Mutations in a minibinder designed against hydrogenase maturation protease

The target is hydrogenase maturation protease.

Target sequence: MSTPWVRCLILACGNTLRGDDGIGPFLCSWAGERFAGEPGVQTIARQQWTPDLAQDIANAESVLFIDCAVDLGPGQLLLRQIKAAPPAAVSTHHSGAAELLRLAQDLYNATPRRACLLTIGAGSVDLGEEFSAPMQAAIPNAKGLLELTLRQLLRRPTV

Starting binder sequence: QKIDKFLKKLGKKIKKAIKKSEKDFEEFWEELFEIYEELEEKLSDDEFEKVWMIVVKFFMFLNKIQFKRFKKKKKKKKKR

In silico complex, binder last:
């Protein structure tokens, strides 16, 4: 069985009906269009991250997770390189990026060479499709940082 | 030396963007990517990795300062 090779998986979560919580899917869609001509870039957007995504993660050489955060100041950007969570703390109540990396390692004996998490601070997650003023102001910077990071993740060819 | 020159150019552009306002961030990114592409052609993968880490750290720090003026709303539960 042959699976298409994925150089970078862009994996976002968020509820597009909950204000700034829609920022992950929004940026993911933008990146997919921006990098449409680049071989090996795949995008997946979900309302929530679920354990079945571990298979997609295990097939990717690199992964960029995108989420909003309510514990960052509104419009603030945080990019971190992340590792798989420790194996002892598997929880059934939530799936974060580090836990999904752990699950990919446990189930498929594979984890991306590099994983990054981009989070953007929410100003409002009230019902609605509109972004708050601080989130709107953050979009150019979020796009810039996202593109910088994708270009870096793509520099290491497999050949 | 090439990294030092890049950091000086970056610092000047960030300082200018701070003075103008956040409305100029798209122009800032256009100028940044021009400089970034120049370095990408000249640096090894390992050297450019360091540039990327430095740029990301600088930018996150300055973004935090620029966006301090937005007040956090009361704590909200993220439900999906």

All structures and binding changes described here are computed, not measured.

The binder is first changed by K78L. Lys78, in its C-terminal tail, forms a salt bridge with target Asp67, hydrogen-bonds to the Cys68 backbone and lies against Cys68 and Val70. What follows for predicted binding is enhancement, and this variant becomes the reference. Leu78 gives up the polar bonds but rests against target Asp21, Cys68 and Val70. A branched hydrocarbon probably suits this partly nonpolar patch better than a flexible, charged chain.

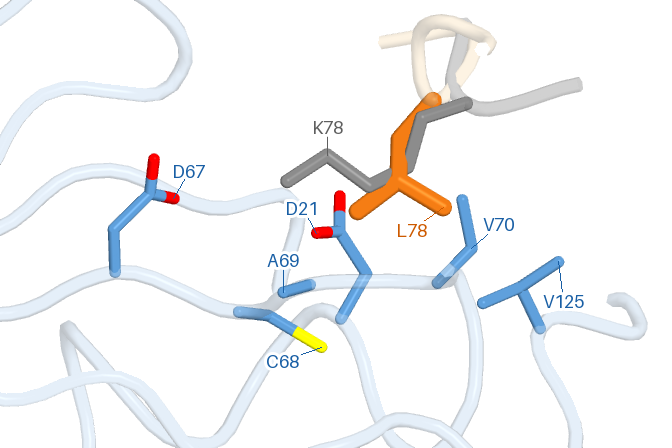
K78L beside target Asp21, Asp67, Cys68 and Val70, with the old side chain gray, the new one orange and target residues blue. Here and below, any dashes link polar atoms that lie close in one sampled model; the text follows the consensus of the predictions, so the two can differ.

K23M replaces a lysine in binder helix 2 that only grazes target Asn141. Bearing this substitution, the binder is predicted to bind with about the same strength, and the reference is unchanged. Met23 makes no lasting contact, so the position appears peripheral.

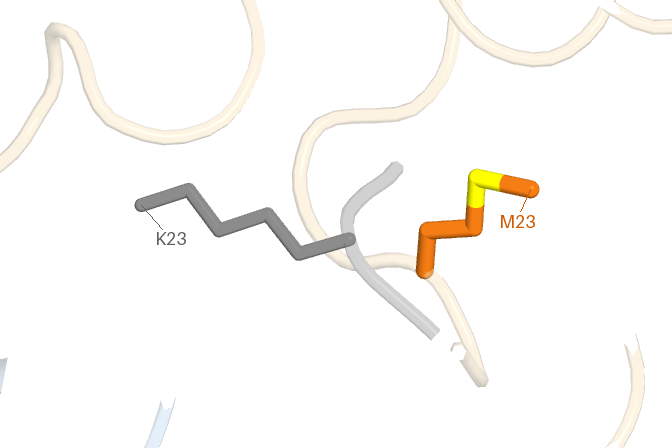
The K23M site, with no target residue near enough to be drawn.

F33L alters a helix 2 phenylalanine that covers target Gly144, Glu147, Leu148 and Arg151. The predicted effect is affinity-reducing, and the mutation is dropped. Leu33 reaches only Arg151, and binder Val55 loses touch with target Leu148. New bonds from binder Glu40 to target Arg151 and Arg155 do not compensate. Glycine leaves room on a helix surface, which the broad ring probably fills better than leucine can.

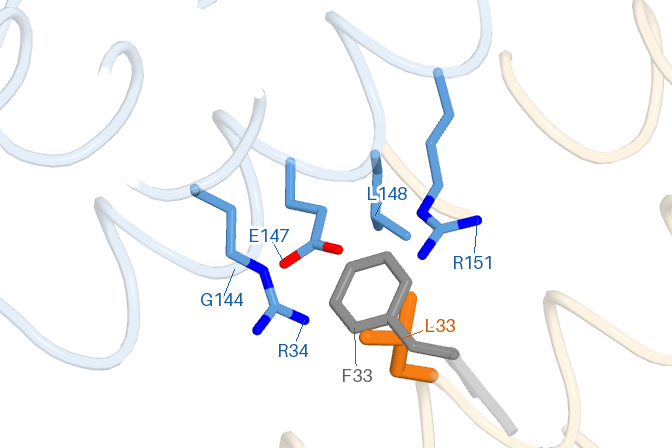
F33L with target Gly144, Glu147, Leu148 and Arg151.

F48M+F70R changes two aromatic binder residues: Phe48 in helix 3, which leans on target Arg155, and Phe70 in the tail, which meets target Leu72, Gly73 and Pro74. The modelled result is no net effect, and the reference stands. Met48 still touches Arg155, Arg70 finds no stable partner, and binder Glu40 bonds to target Arg151 and Arg155. Neither ring seems essential, although a gain and a loss could be cancelling.

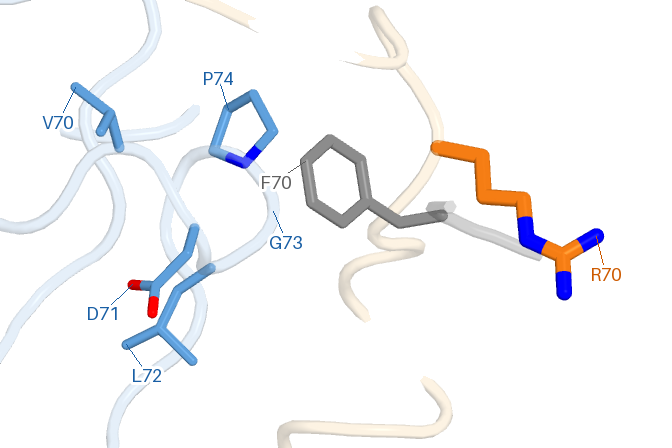
F70R beside the target loop from Val70 to Pro74.

S44T affects the loop between binder helices 2 and 3, where Ser44 brushes target Arg155. With this substitution, the binder is expected to bind about as strongly as the reference, which is retained. Thr44 is equally marginal, and its extra methyl group apparently finds nothing to engage.

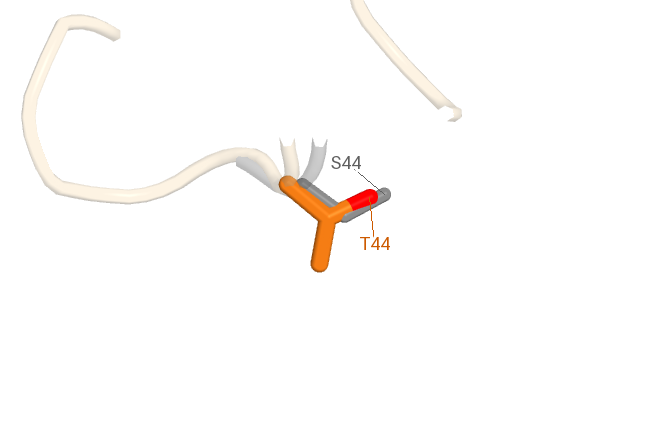
The S44T site, where no target residue is close enough to show.

L78K+R80Q alters the binder's tail. Leu78 touches target Asp21, Cys68 and Val70. The terminal Arg80 forms salt bridges with target Asp21 and Asp67, lies against Cys13, Gly14 and Gln47, and makes a backbone hydrogen bond with Gln47. The pair is computed to be affinity-reducing and is not kept. Neither new residue holds on to the target. Removing both the nonpolar contact and the terminal side chain's charge probably releases the tail, though the two effects are not separated here.

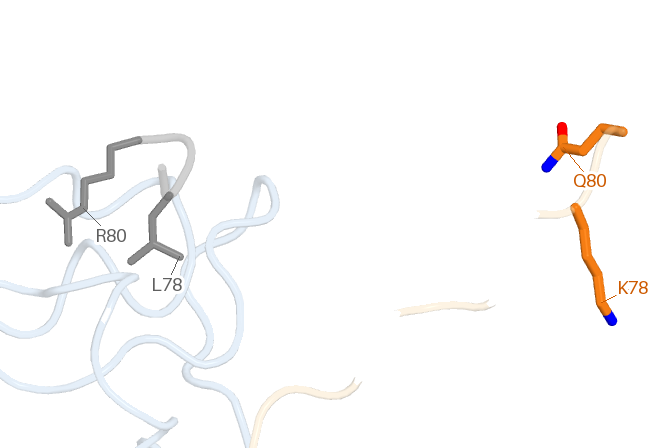
L78K+R80Q, with the old binder laid onto the new pose and no target residue near enough to be drawn.

The binder is next changed by F25L+R80Y. Phe25 in helix 2 rests on target Asn141, while Arg80 pairs with target Asp21 and Asp67. Predicted binding is impaired, and the reference stays. Leu25 only skims target Pro140 and Asn141, Tyr80 scarcely reaches Gln48, and binder Leu78 slips off Cys68 and Val70. Tyrosine offers no positive charge to the aspartates, a plausible cause, but the smaller residue at 25 may also contribute.

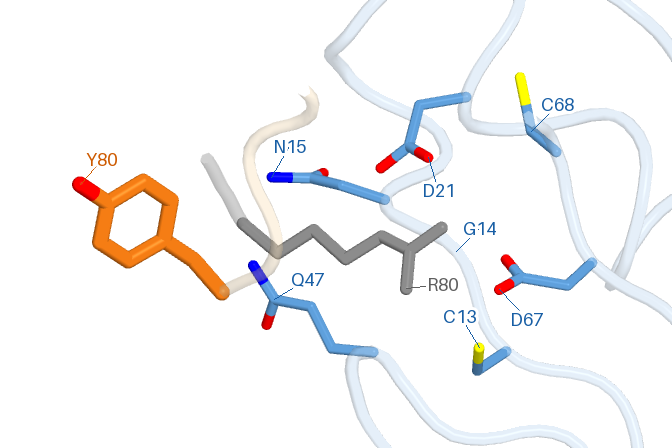
R80Y with target Cys13, Gly14, Asp21, Gln47 and Asp67.

L32I+F48D replaces binder Leu32, which touches target Leu148 from helix 2, and Phe48, which lies against target Arg155. Bearing these substitutions, the binder is predicted to bind less strongly, so both are discarded. Asp48 gains a salt bridge with Arg155, but Ile32 no longer reaches the target and binder Glu49 loses its salt bridge with target Arg114. The new ion pair may not repay these losses, and neither mutation can be singled out.

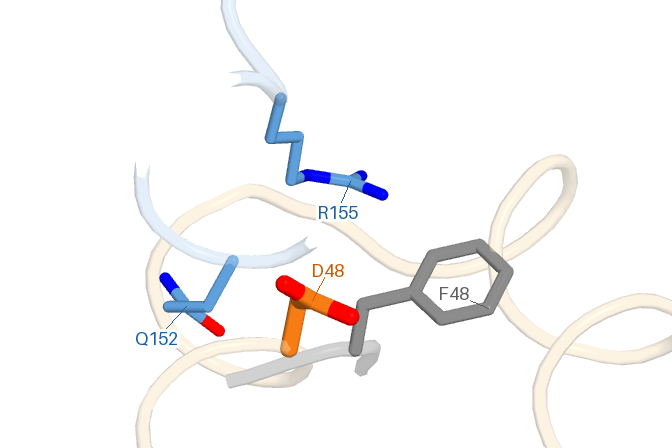
F48D with target Gln152 and Arg155.

V55T changes a helix 3 valine that sits against target Leu148. The prediction is affinity-reducing, and valine is retained. Thr55 still touches Leu148, while the distant binder Arg80 loses contact with target Cys13. Threonine has nearly the shape of valine, so the likely cost is placing a hydroxyl group against a nonpolar side chain.

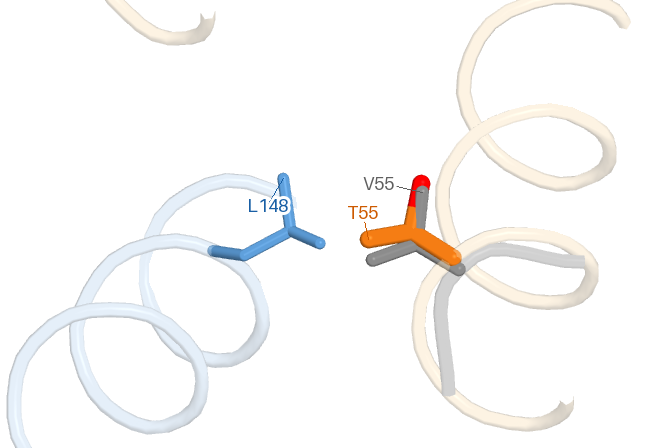
V55T next to target Leu148.

D45E+R80N changes two of the binder's ion-pairing residues: Asp45 in helix 3, paired with target Arg155, and Arg80, paired with target Asp21 and Asp67. What follows in the model is impaired binding, and neither is adopted. Glu45 touches target Pro157 instead of Arg155, Asn80 disengages, and binder Leu78 leaves Cys68 and Val70. Salt bridges vanish at both sites, and either loss could account for the result.

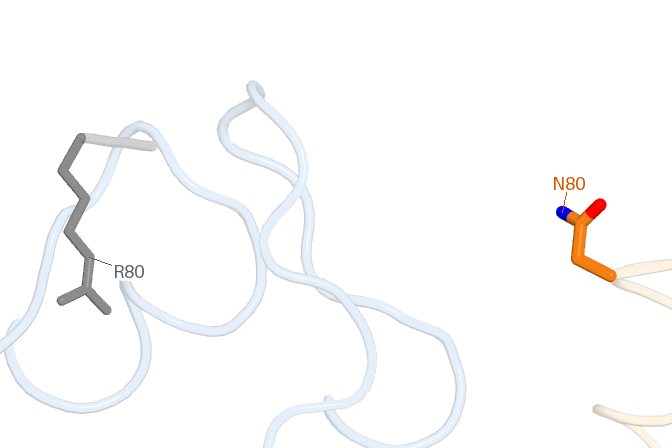
R80N, with the old binder overlaid on the new pose and no target residue within drawing range.

R80Q is now made alone, replacing the binder arginine that bridges target Asp21 and Asp67. This binder is expected to bind less strongly, and the reference holds. Gln80 makes no persistent contact, and binder Leu78 again comes away from target Cys68 and Val70. Losing the arginine is therefore sufficient for a predicted loss. Its long, positive side chain probably anchors the tail at the acidic site and keeps Leu78 in place.

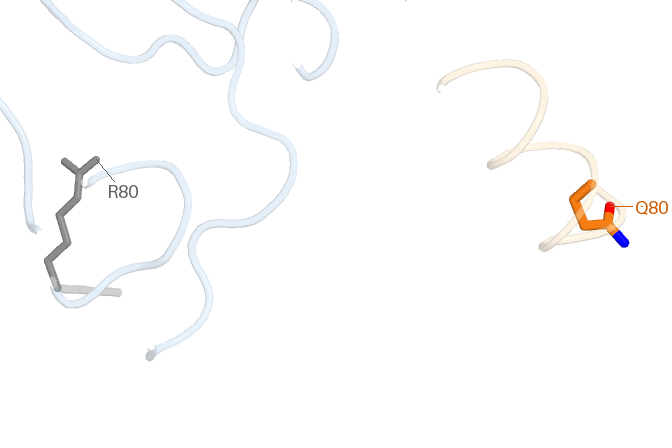
R80Q, shown with the old binder laid onto the new pose and no target residue close enough to appear.

F25I+L78A shrinks binder Phe25, which contacts target Asn141, and Leu78, which contacts target Asp21, Cys68 and Val70. The combination is predicted to be affinity-reducing and is set aside. Ile25 just grazes target Pro140 and Asn141, and Ala78 touches only Arg18, although binder Lys77 gains a salt bridge with target Asp67. Alanine is probably too short to cover the leucine's patch, but the lost ring at 25 may share responsibility.

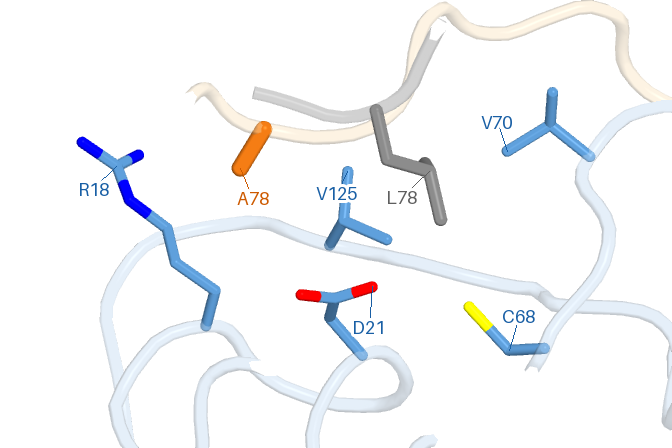
L78A with target Arg18, Asp21, Cys68, Val70 and Val125.

The binder is changed by L78D, at the leucine lying against target Asp21, Cys68 and Val70. Computed binding is impaired, and leucine stays. Asp78 does not settle on the target, and binder Arg80 loses contact with target Gly14 and Gln47. A carboxylate is a poor match for the nonpolar patch and is probably repelled by target Asp21 and Asp67.

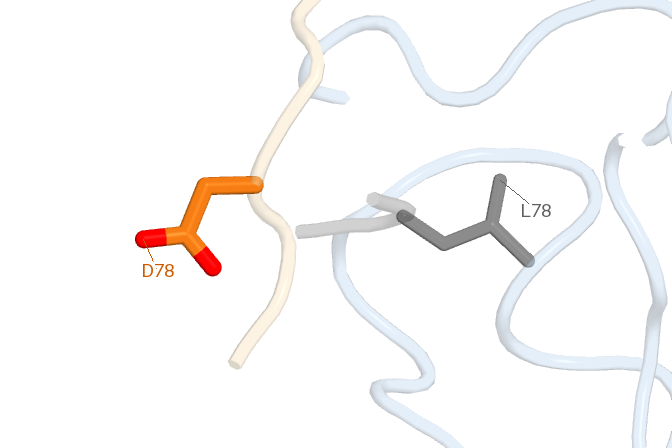
L78D, with the old binder superposed on the new pose and no target residue near enough to show.

S44W+L78Y puts aromatic rings in place of binder Ser44, at the fringe of target Arg155, and Leu78, on target Asp21, Cys68 and Val70. With these substitutions, the binder is predicted to bind less strongly, and the reference is kept. Trp44 hardly touches Arg155. Tyr78 hydrogen-bonds to Asp21 and contacts Val70 and target Val125 but not Cys68, while binder Val55 loses target Leu148. The ring may fit less well than leucine, but the contacts do not clearly explain the result or assign it to one mutation.

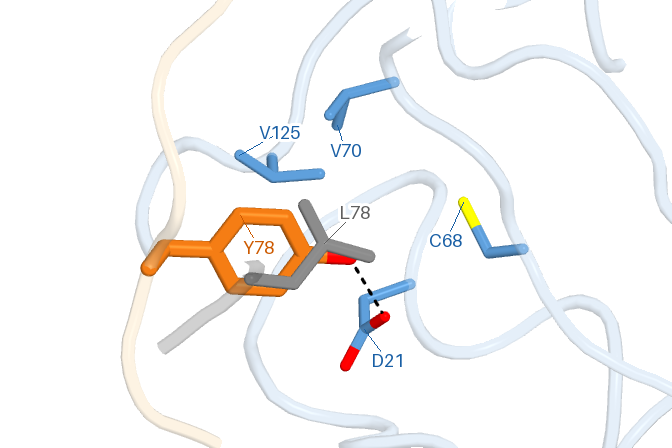
L78Y with target Asp21, Cys68, Val70 and Val125.

S44T+F48T places threonine at binder Ser44, which brushes target Arg155, and at Phe48, which leans on the same arginine. The pair is predicted to be affinity-enhancing and becomes the reference, with K78L retained. Thr44 remains marginal, whereas Thr48 keeps the Arg155 contact and hydrogen-bonds to both Arg155 and target Gln152. Because S44T alone was neutral, F48T is the likelier source, its small hydroxyl-bearing side chain suiting these polar neighbours. Binder Glu40 also bonds to target Arg151 and Arg155, but it does so in neutral and unfavorable variants too.

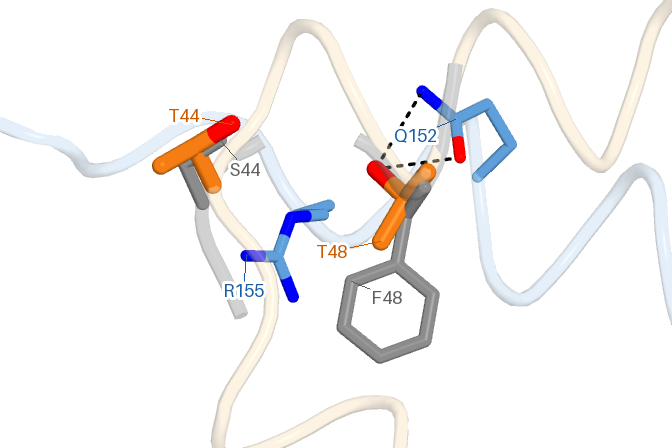
S44T+F48T with target Gln152 and Arg155.

F33L+E37D alters helix 2, where binder Phe33 covers target Gly144, Glu147, Leu148 and Arg151, and Glu37 only just reaches Arg151. What follows for predicted binding is a large impairment, and the pair is rejected. Leu33 retains only Glu147 and Arg151. Asp37 forms a salt bridge with Arg151, binder Glu40 moves its own from Arg151 to Arg155, and binder Thr48 loses its hydrogen bond to target Gln152. F33L was already unfavorable alone, and this rearranged polar network may add to the cost.

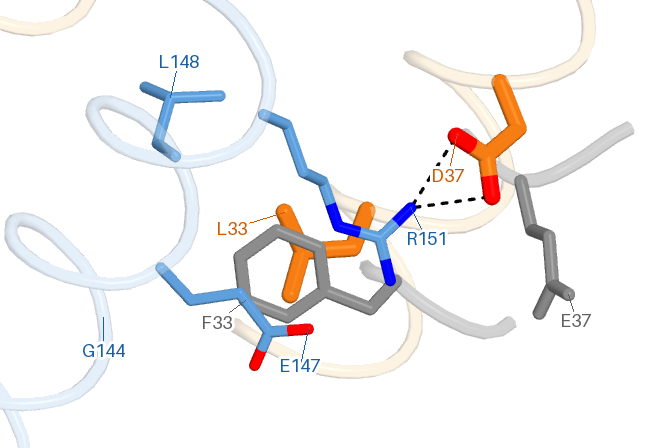
F33L+E37D with target Gly144, Glu147, Leu148 and Arg151.

The best design overall is S44T+F48T+K78L. Its predicted binding is far better than that of the starting binder, and its interface is modelled with confidence.

Final binder sequence: QKIDKFLKKLGKKIKKAIKKSEKDFEEFWEELFEIYEELEEKLTDDETEKVWMIVVKFFMFLNKIQFKRFKKKKKKKLKR

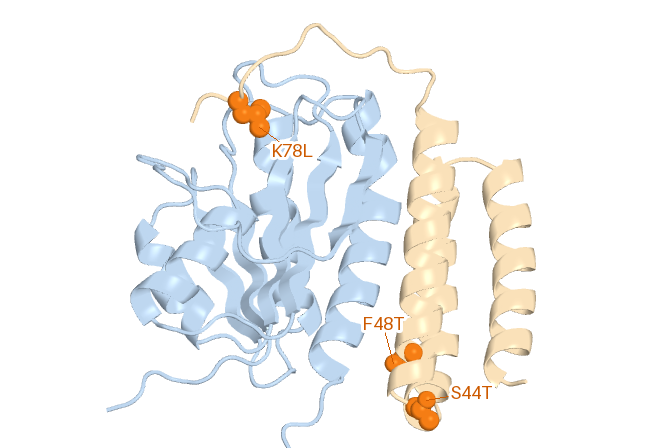
The whole final complex, with the target pale blue, the binder pale orange and the side chains that differ from the start as orange spheres.

The predictions favor a binder that covers the target helix around Gly144 and Leu148 with nonpolar side chains. An aromatic ring at binder position 33 and valine at 55 do better than leucine and threonine, respectively. Binder Trp29, Trp52, Val56, Phe59, Met60, Asn63 and Phe67 extend the modelled interface along this helix and across the strand around target Leu77 and Leu79, although none was varied.

At the polar edge formed by target Arg151, Gln152 and Arg155, the predictions favor a small hydrogen-bonding residue such as threonine at binder position 48, accompanied by the acidic Glu40 and Asp45. In the tail, they favor arginine at 80 to pair with target Asp21 and Asp67, and a medium-sized aliphatic residue such as leucine at 78 to lie against target Cys68 and Val70. Binder positions 23, 44 and 70 tolerate methionine, threonine and arginine, the last tested only alongside another mutation.

The modelled results argue against a smaller side chain at 33, a polar one at 55, a charged one at 78 and an uncharged one at 80. They also suggest that a new salt bridge or hydrogen bond need not help when existing contacts are lost along with it.